The target is an immunity protein from Pseudomonas, or possibly one domain of it, and the binder is an antibody Fv.

Target sequence: MSIVEQIVKNESVEDVLTLFALNKGLPSLDMMFSRYRREVIISGEFLRVYRRLFDEGVLAPGDNIIAAKGPNWKEPKFLSDKRYAV

Starting Fv: VH: QVQLVESGGNVVQPGRSLRLSCTASGFTLSSYYMHWVRQAPDKGLEWVAIIVPQIDMKFYADSVKGRFTISRDNSKDTLYLQMNSLRAEDTAVYYCAKSDSYADKSAGMDVWGQGTTVTVSS VL: DIQMTQSPSTLSASVGDRVTITCRASQSVDDDLAWYQQKPGKAPKLLIYKADSLHSGVPSRFSGSGSGTEFTLTISGLQPDDFATYYCQQFDSSITFGQGTKVEIK

The two are predicted to dock like this:
Amino acid sequence: MSIVEQIVKNESVEDVLTLFALNKGLPSLDMMFSRYRREVIISGEFLRVYRRLFDEGVLAPGDNIIAAKGPNWKEPKFLSDKRYAV
Amino acid sequence: QVQLVESGGNVVQPGRSLRLSCTASGFTLSSYYMHWVRQAPDKGLEWVAIIVPQIDMKFYADSVKGRFTISRDNSKDTLYLQMNSLRAEDTAVYYCAKSDSYADKSAGMDVWGQGTTVTVSS
Amino acid sequence: DIQMTQSPSTLSASVGDRVTITCRASQSVDDDLAWYQQKPGKAPKLLIYKADSLHSGVPSRFSGSGSGTEFTLTISGLQPDDFATYYCQQFDSSITFGQGTKVEIK
């Protein structure tokens, strides 16, 4: 199981998107969840959380189709805790 | 039958505005990622804009940001591209295209319209 | 933005040939890559998504491979219907098409 798969399966949608939206566009993030945690897409949770992260200032518009850090961005706990090697 | 049909292409002078339409049939337009993609004469494909399913989030290529606006009218299953401050380099065939929410499948643009031609003549 | 470079730009081939088209990304795009076929005066048509997954209704003589920065589209046993221009397209951190590869009859 890859590190990306472990993170997507084990961490909150909020925390996954807070990190990965900075360098992956929305279609790529959609496919990442569709591959490893399909229920998040089917339920509509993915888009609800993505929109909410912008509304709450965690994310801000970035270049092209990616996000930038918003004024309320904070490193997800799984990253600061170093839960995943490498 | 799943279909997209563009309209509104025209010949216009630089600095003018034009609005393109793309009407969907056979599916609910707001359930899918919708794109505009253009192709200049004898050139390759260039992505222009995307609108996100369900919610009103939009993204643009840097070459059109600030000049073009993608939008949709869900009651008419119609996608729009408002093109302002047109330039000669905007001359192209403009396609609308659909890509799926990836839970069911495809990460590509699986349905395309026939295209509508915009010529910006200086 | 990620740049996509296709090679060759033009390829001459005969019916029955095995044809390989290469697409190189300027940085890794994982498997966030699609291939399209376009004939003159027509809209593009999706062939391959996720680098190696065949889109519904596409003949099995088409196949895709690769990940990261190097990708190939292979046509095994070229048919008359396959003379067209082919584009790769990535959607990782931007949405970018390659410049195209024209496959012509020899």

The site is largely helical, with a hydrophobic patch (Leu26, Leu47, Tyr50, Phe54), charged residues (Asp30, Arg35, Arg38) and loops bearing Lys24 and Ile65. Binder residues are marked VH or VL and numbered sequentially along each chain, not by an antibody scheme; unmarked residues are the target's. All structures and effects described here are computed predictions, untested by experiment.

The first mutant combines VH Tyr102 to His with VL Ile95 to Val. The tyrosine packs on Met31 and hydrogen-bonds to Asp30 through its backbone, while the isoleucine rests on Ile65. Predicted affinity is conserved, so the starting Fv remains the working design. The histidine only grazes the target, but the valine keeps Ile65 and adds a backbone hydrogen bond to Asn64, which may compensate.

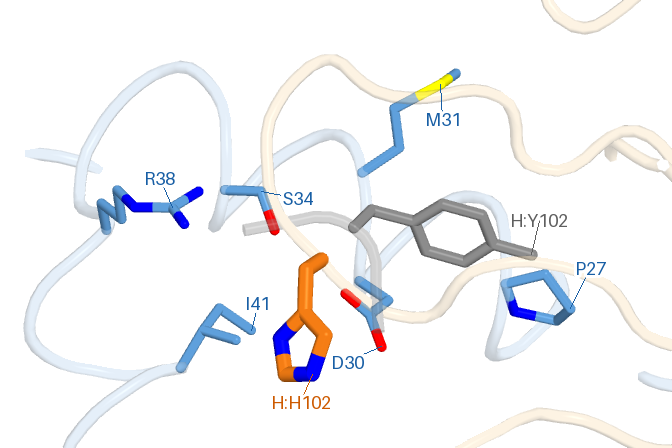
VH Tyr102 to His near Asp30, Met31 and Arg38, with the old side chain gray, the new one orange and target residues blue. The close-ups each come from a single predicted structure, whose polar contacts are dashed; only those that persist from model to model count as bonds in the text.

VH Ala103 to Ser alters a CDR-H3 residue that touches Ile41 and makes backbone hydrogen bonds to Ser34 and Arg38. The predicted outcome is a gain, and this becomes the working design. The serine hardly reaches Ser34 and Arg38, while VH Val52 picks up Leu47. A small shift in pose may help, but the local contacts do not explain the gain.

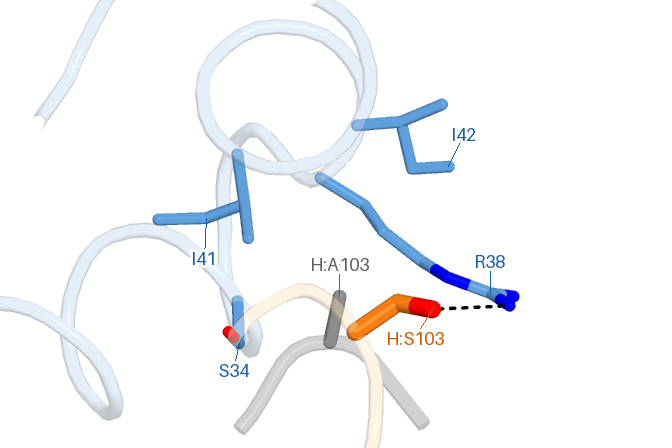
VH Ala103 to Ser beside Ser34, Arg38 and Ile41.

Next come VH Met57 to Tyr and VL Phe91 to Tyr. The methionine lies against Tyr50, Arg51 and Phe54, the phenylalanine against Pro27, Ser28 and Met31. The pair leaves a far weaker predicted binder and is dropped. The complex cannot be modelled with confidence. A rigid ring replacing flexible methionine, or a hydroxyl entering a packed surface, could each be responsible.

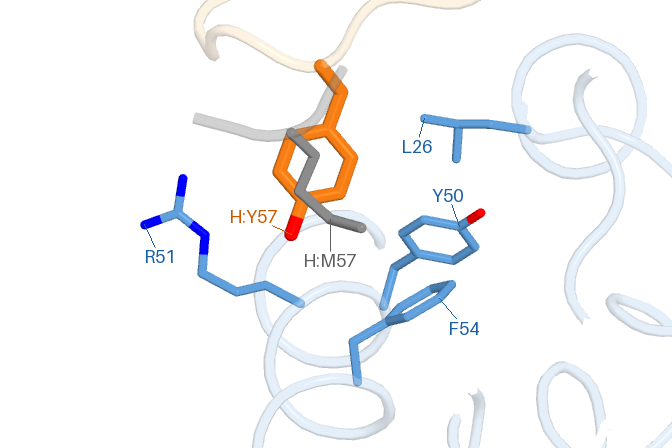
VH Met57 to Tyr with Leu26, Tyr50, Arg51 and Phe54.

VH Ser101 to Ala removes a hydroxyl from a residue hydrogen-bonded to Asp30. Computed binding is level with the working design, which stands. The bond disappears, as does the salt bridge from VL Asp32 to Lys24. Asp30 still has VH Tyr33 as a partner, which may make the serine dispensable.

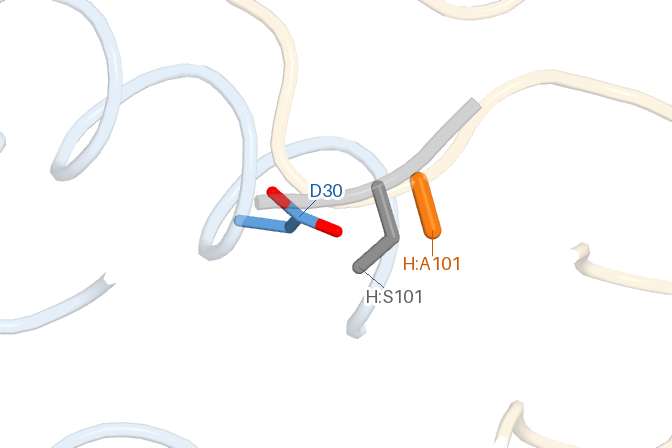
VH Ser101 to Ala next to Asp30.

VH Asp56 to Gln is paired with VL Ser93 to Ile. The aspartate brushes Arg51, and the serine sits loosely among Asn23, Gly25 and residues 63 to 66. Predicted affinity is severely compromised, and both edits are discarded. The glutamine finds no lasting partner, while the isoleucine packs on Asn23 and Ile66. Branched bulk may crowd these loops, though the edits cannot be separated.

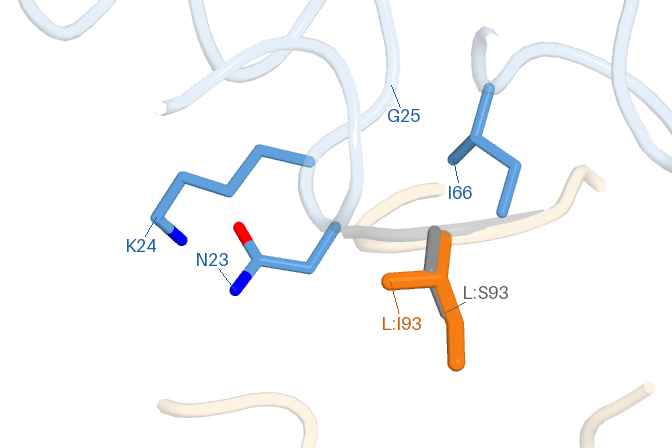
VL Ser93 to Ile among Asn23, Lys24, Gly25 and Ile66.

VL Ser94 to Leu enlarges the neighbouring residue, which contacts Asn64. The modelled outcome is a loss, so the serine stays. Leucine reaches Ile66 as well, but VH Asp62 moves close to the like-charged Asp63, and VL Asp32 loses its salt bridge. The larger side chain probably nudges the Fv into a poorer position, so extra packing need not pay.

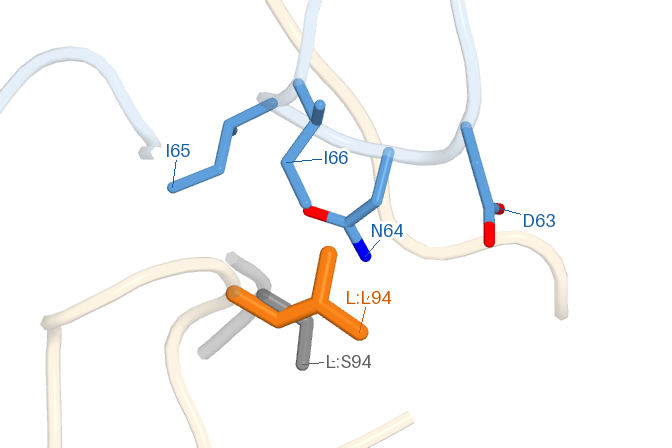
VL Ser94 to Leu against Asp63, Asn64, Ile65 and Ile66.

The next mutant carries VH Val52 to Leu and VL Asp92 to Ser. The valine packs on Leu26 and Leu47; the aspartate forms a salt bridge with Lys24 and a backbone hydrogen bond with Gly25. The edits leave a weaker predicted binder and are set aside. Leucine trades Leu47 for Tyr50. Serine keeps the backbone bond, but Lys24 loses both VL Asp92 and VL Asp32 as partners. Lost charge pairing is a plausible cause, as is the altered packing.

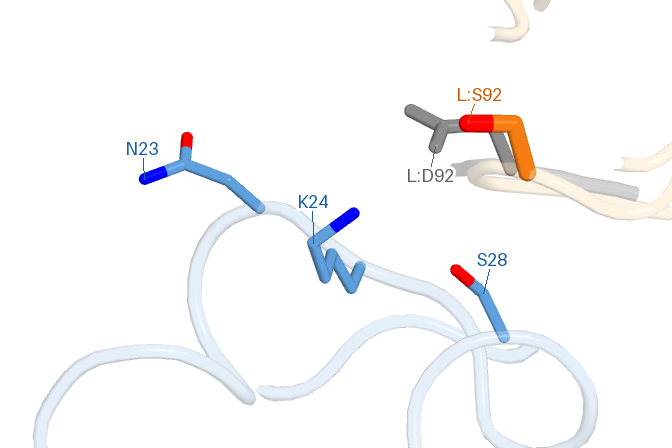
VL Asp92 to Ser near Asn23, Lys24 and Ser28.

VH Tyr102 to Gly comes with VL Leu33 to Phe. In the working design the tyrosine now leans on Ile41, and the leucine has no regular target contact. Computed binding shows a gain, and both edits are carried forward. The glycine backbone hydrogen-bonds to Asp30 and Arg38, VH Ser103 bonds to Ser34, and VH Ser106 packs on Met31. Removing the ring, which histidine did not do, may let CDR-H3 settle against the helix. The phenylalanine stays off the target but could act indirectly.

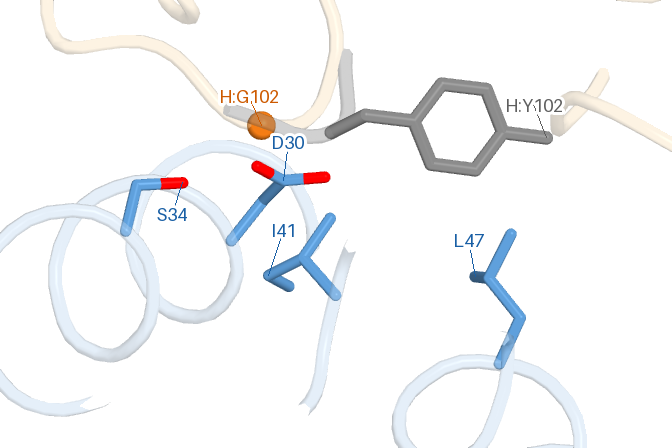
VH Tyr102 to Gly with Asp30, Ser34, Ile41 and Leu47.

VH Asp56 to Arg and VH Asp104 to Arg reverse the charges of residues that skim Arg51 and Met31, respectively. Predicted affinity is conserved, and the working design is unchanged. VH Arg56 still only skims Arg51, and VH Arg104 holds no contact. Both positions seem too peripheral for charge to matter much, which casts more suspicion on VL Ile93 in the earlier pair.

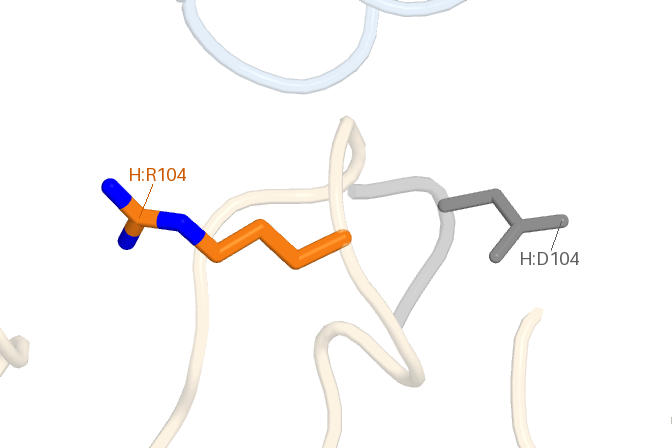
VH Asp104 to Arg, with the old binder overlaid on the new pose and no target residue near enough to draw.

VL Asp30 to Gln alters a salt-bridge partner of Lys24, and the accompanying VL Lys50 to Tyr replaces a residue just within reach of Arg35. The modelled outcome is a wash, and neither is kept. Tyrosine packs on Met31 and Arg35 and hydrogen-bonds to the latter. However, the glutamine scarcely meets Lys24, and VL Asp31 loses its salt bridge to Arg35, so gains and losses may cancel.

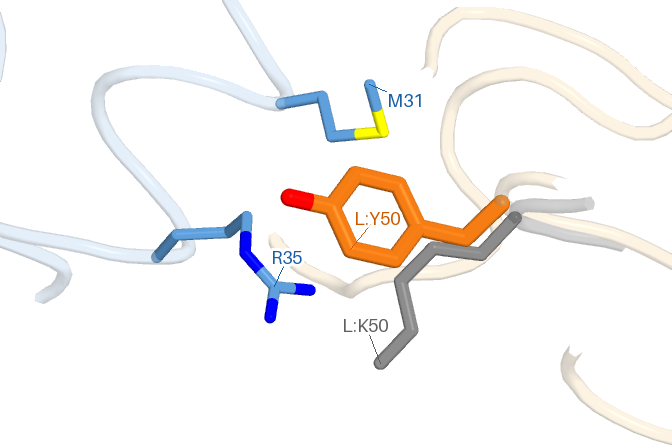
VL Lys50 to Tyr beside Met31 and Arg35.

VH Pro53 to Met and VH Phe59 to Leu both lie in CDR-H2, where the proline touches Leu47 and the phenylalanine Tyr50 and Ile65. They leave an equally good predicted binder and are not adopted. Methionine loses the target and leucine keeps only Ile65, but VH Gln54 takes over Leu47. Neighbours can apparently cover for one another here.

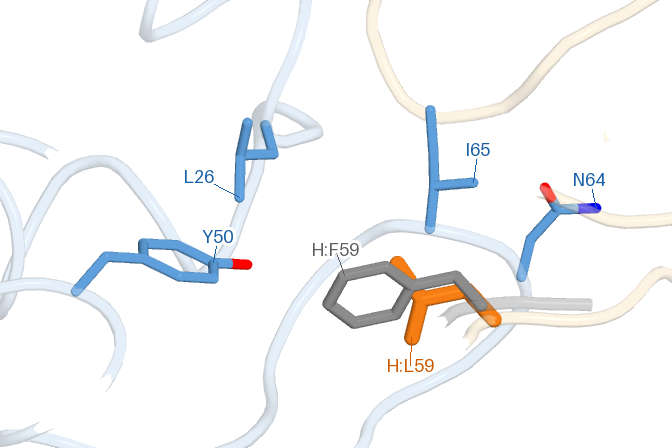
VH Phe59 to Leu with Leu26, Tyr50, Asn64 and Ile65.

VL Asp92 to Glu lengthens the acid that pairs with Lys24 and bonds to the Gly25 backbone. Computed binding is at parity, so aspartate stays. Glutamate keeps both interactions and adds a hydrogen bond to Ser28, while VL Asp30 lets go of Lys24. Retaining the charge probably matters more than chain length.

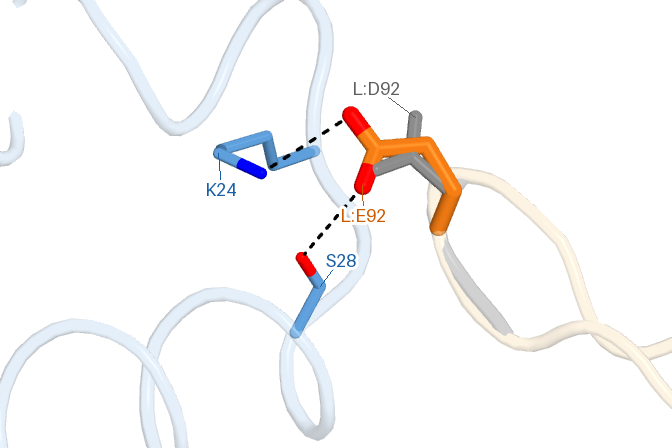
VL Asp92 to Glu near Lys24 and Ser28.

VH Tyr33 to Phe is combined with VL Asp32 to Leu. The tyrosine packs on Leu26 and Asp30 and hydrogen-bonds to the latter; the aspartate pairs with Lys24, bonds to Ser28 and touches Met31. Predicted affinity is conserved, and the working design stands. The polar bonds vanish, but phenylalanine adds Pro27 to its packing and leucine rests on Ser28 and Met31. Nonpolar contact may offset what is lost.

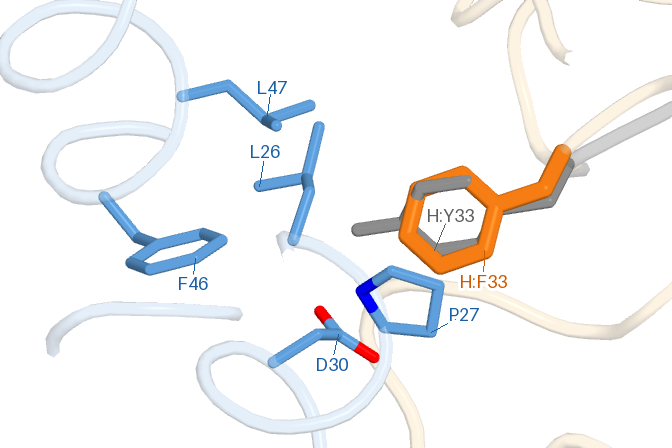
VH Tyr33 to Phe among Leu26, Pro27, Asp30 and Leu47.

VH Ala107 to Gly and VL Asp32 to Ala shrink a residue with no stable target contact and that same partner of Lys24, Ser28 and Met31. The predicted outcome is a gain, and the pair joins the working design. The glycine just meets Pro27 and the alanine Met31, while VL Asp92 gives up Gly25 and hydrogen-bonds to Ser28. Smaller residues may allow a closer fit, though neither edit can be credited alone.

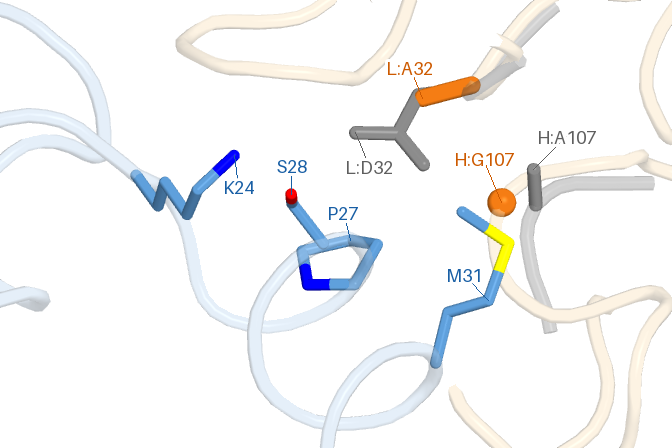
VL Asp32 to Ala and VH Ala107 to Gly with Lys24, Pro27, Ser28 and Met31.

VH Ser101 to Ala and VL Asp92 to Glu now return together, at residues that bond to Asp30 and to Lys24 and Ser28, respectively. They leave an equally good predicted binder and are not retained. Alanine loses the Asp30 bond, while glutamate holds Lys24 and Ser28 and restores the Gly25 bond. As when tried singly, both appear merely tolerated.

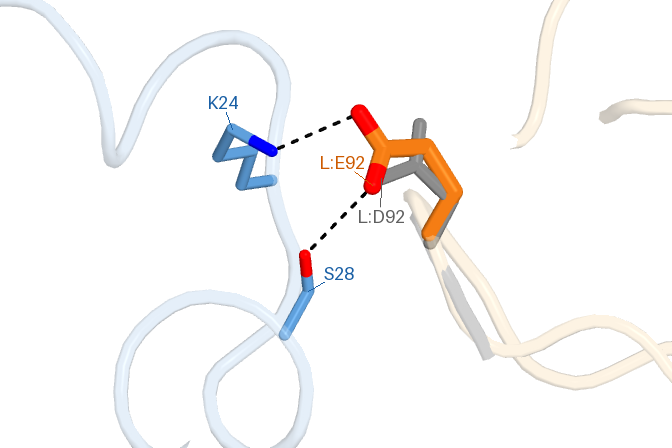
VL Asp92 to Glu alongside Lys24 and Ser28.

The best design overall carries VH Tyr102 to Gly, VH Ala103 to Ser, VH Ala107 to Gly, VL Asp32 to Ala and VL Leu33 to Phe. It is predicted to bind far better than the starting Fv, with a confidently modelled interface.

Final Fv: VH: QVQLVESGGNVVQPGRSLRLSCTASGFTLSSYYMHWVRQAPDKGLEWVAIIVPQIDMKFYADSVKGRFTISRDNSKDTLYLQMNSLRAEDTAVYYCAKSDSGSDKSGGMDVWGQGTTVTVSS VL: DIQMTQSPSTLSASVGDRVTITCRASQSVDDAFAWYQQKPGKAPKLLIYKADSLHSGVPSRFSGSGSGTEFTLTISGLQPDDFATYYCQQFDSSITFGQGTKVEIK

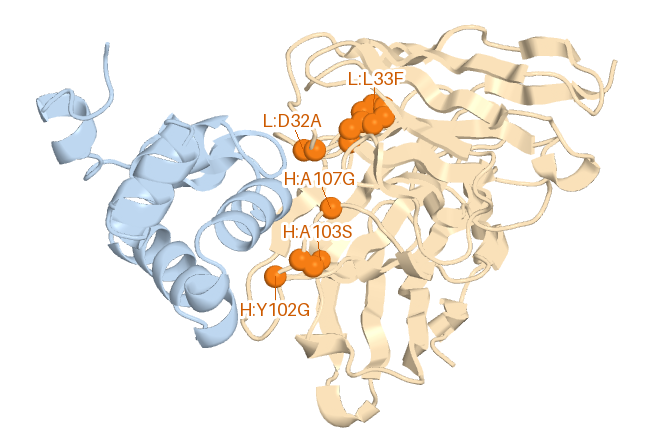
The final complex, with the target pale blue, the binder pale orange and side chains that differ from the start as orange spheres.

Against this target, the predictions favor nonpolar CDR-H2 side chains on the hydrophobic patch and Ile65, notably VH Val52 and VH Met57, with VL Phe91 on Pro27 and Met31. They favor small CDR-H3 residues, with the VH Gly102 backbone bonding to Asp30 and Arg38, and hydroxyls from VH Tyr33, VH Ser101 and VH Ser106 around Asp30. Lys24 suits an acid of either length at VL 92, supported by VL Asp30, and Arg35 pairs with VL Asp31, while VL 32 can be small and neutral. The predictions argue against leucine at VL 94 and, less certainly because the edits came in pairs, against bulk at VL 93, leucine at VH 52, losing the acid at VL 92, and tyrosines at VH 57 and VL 91.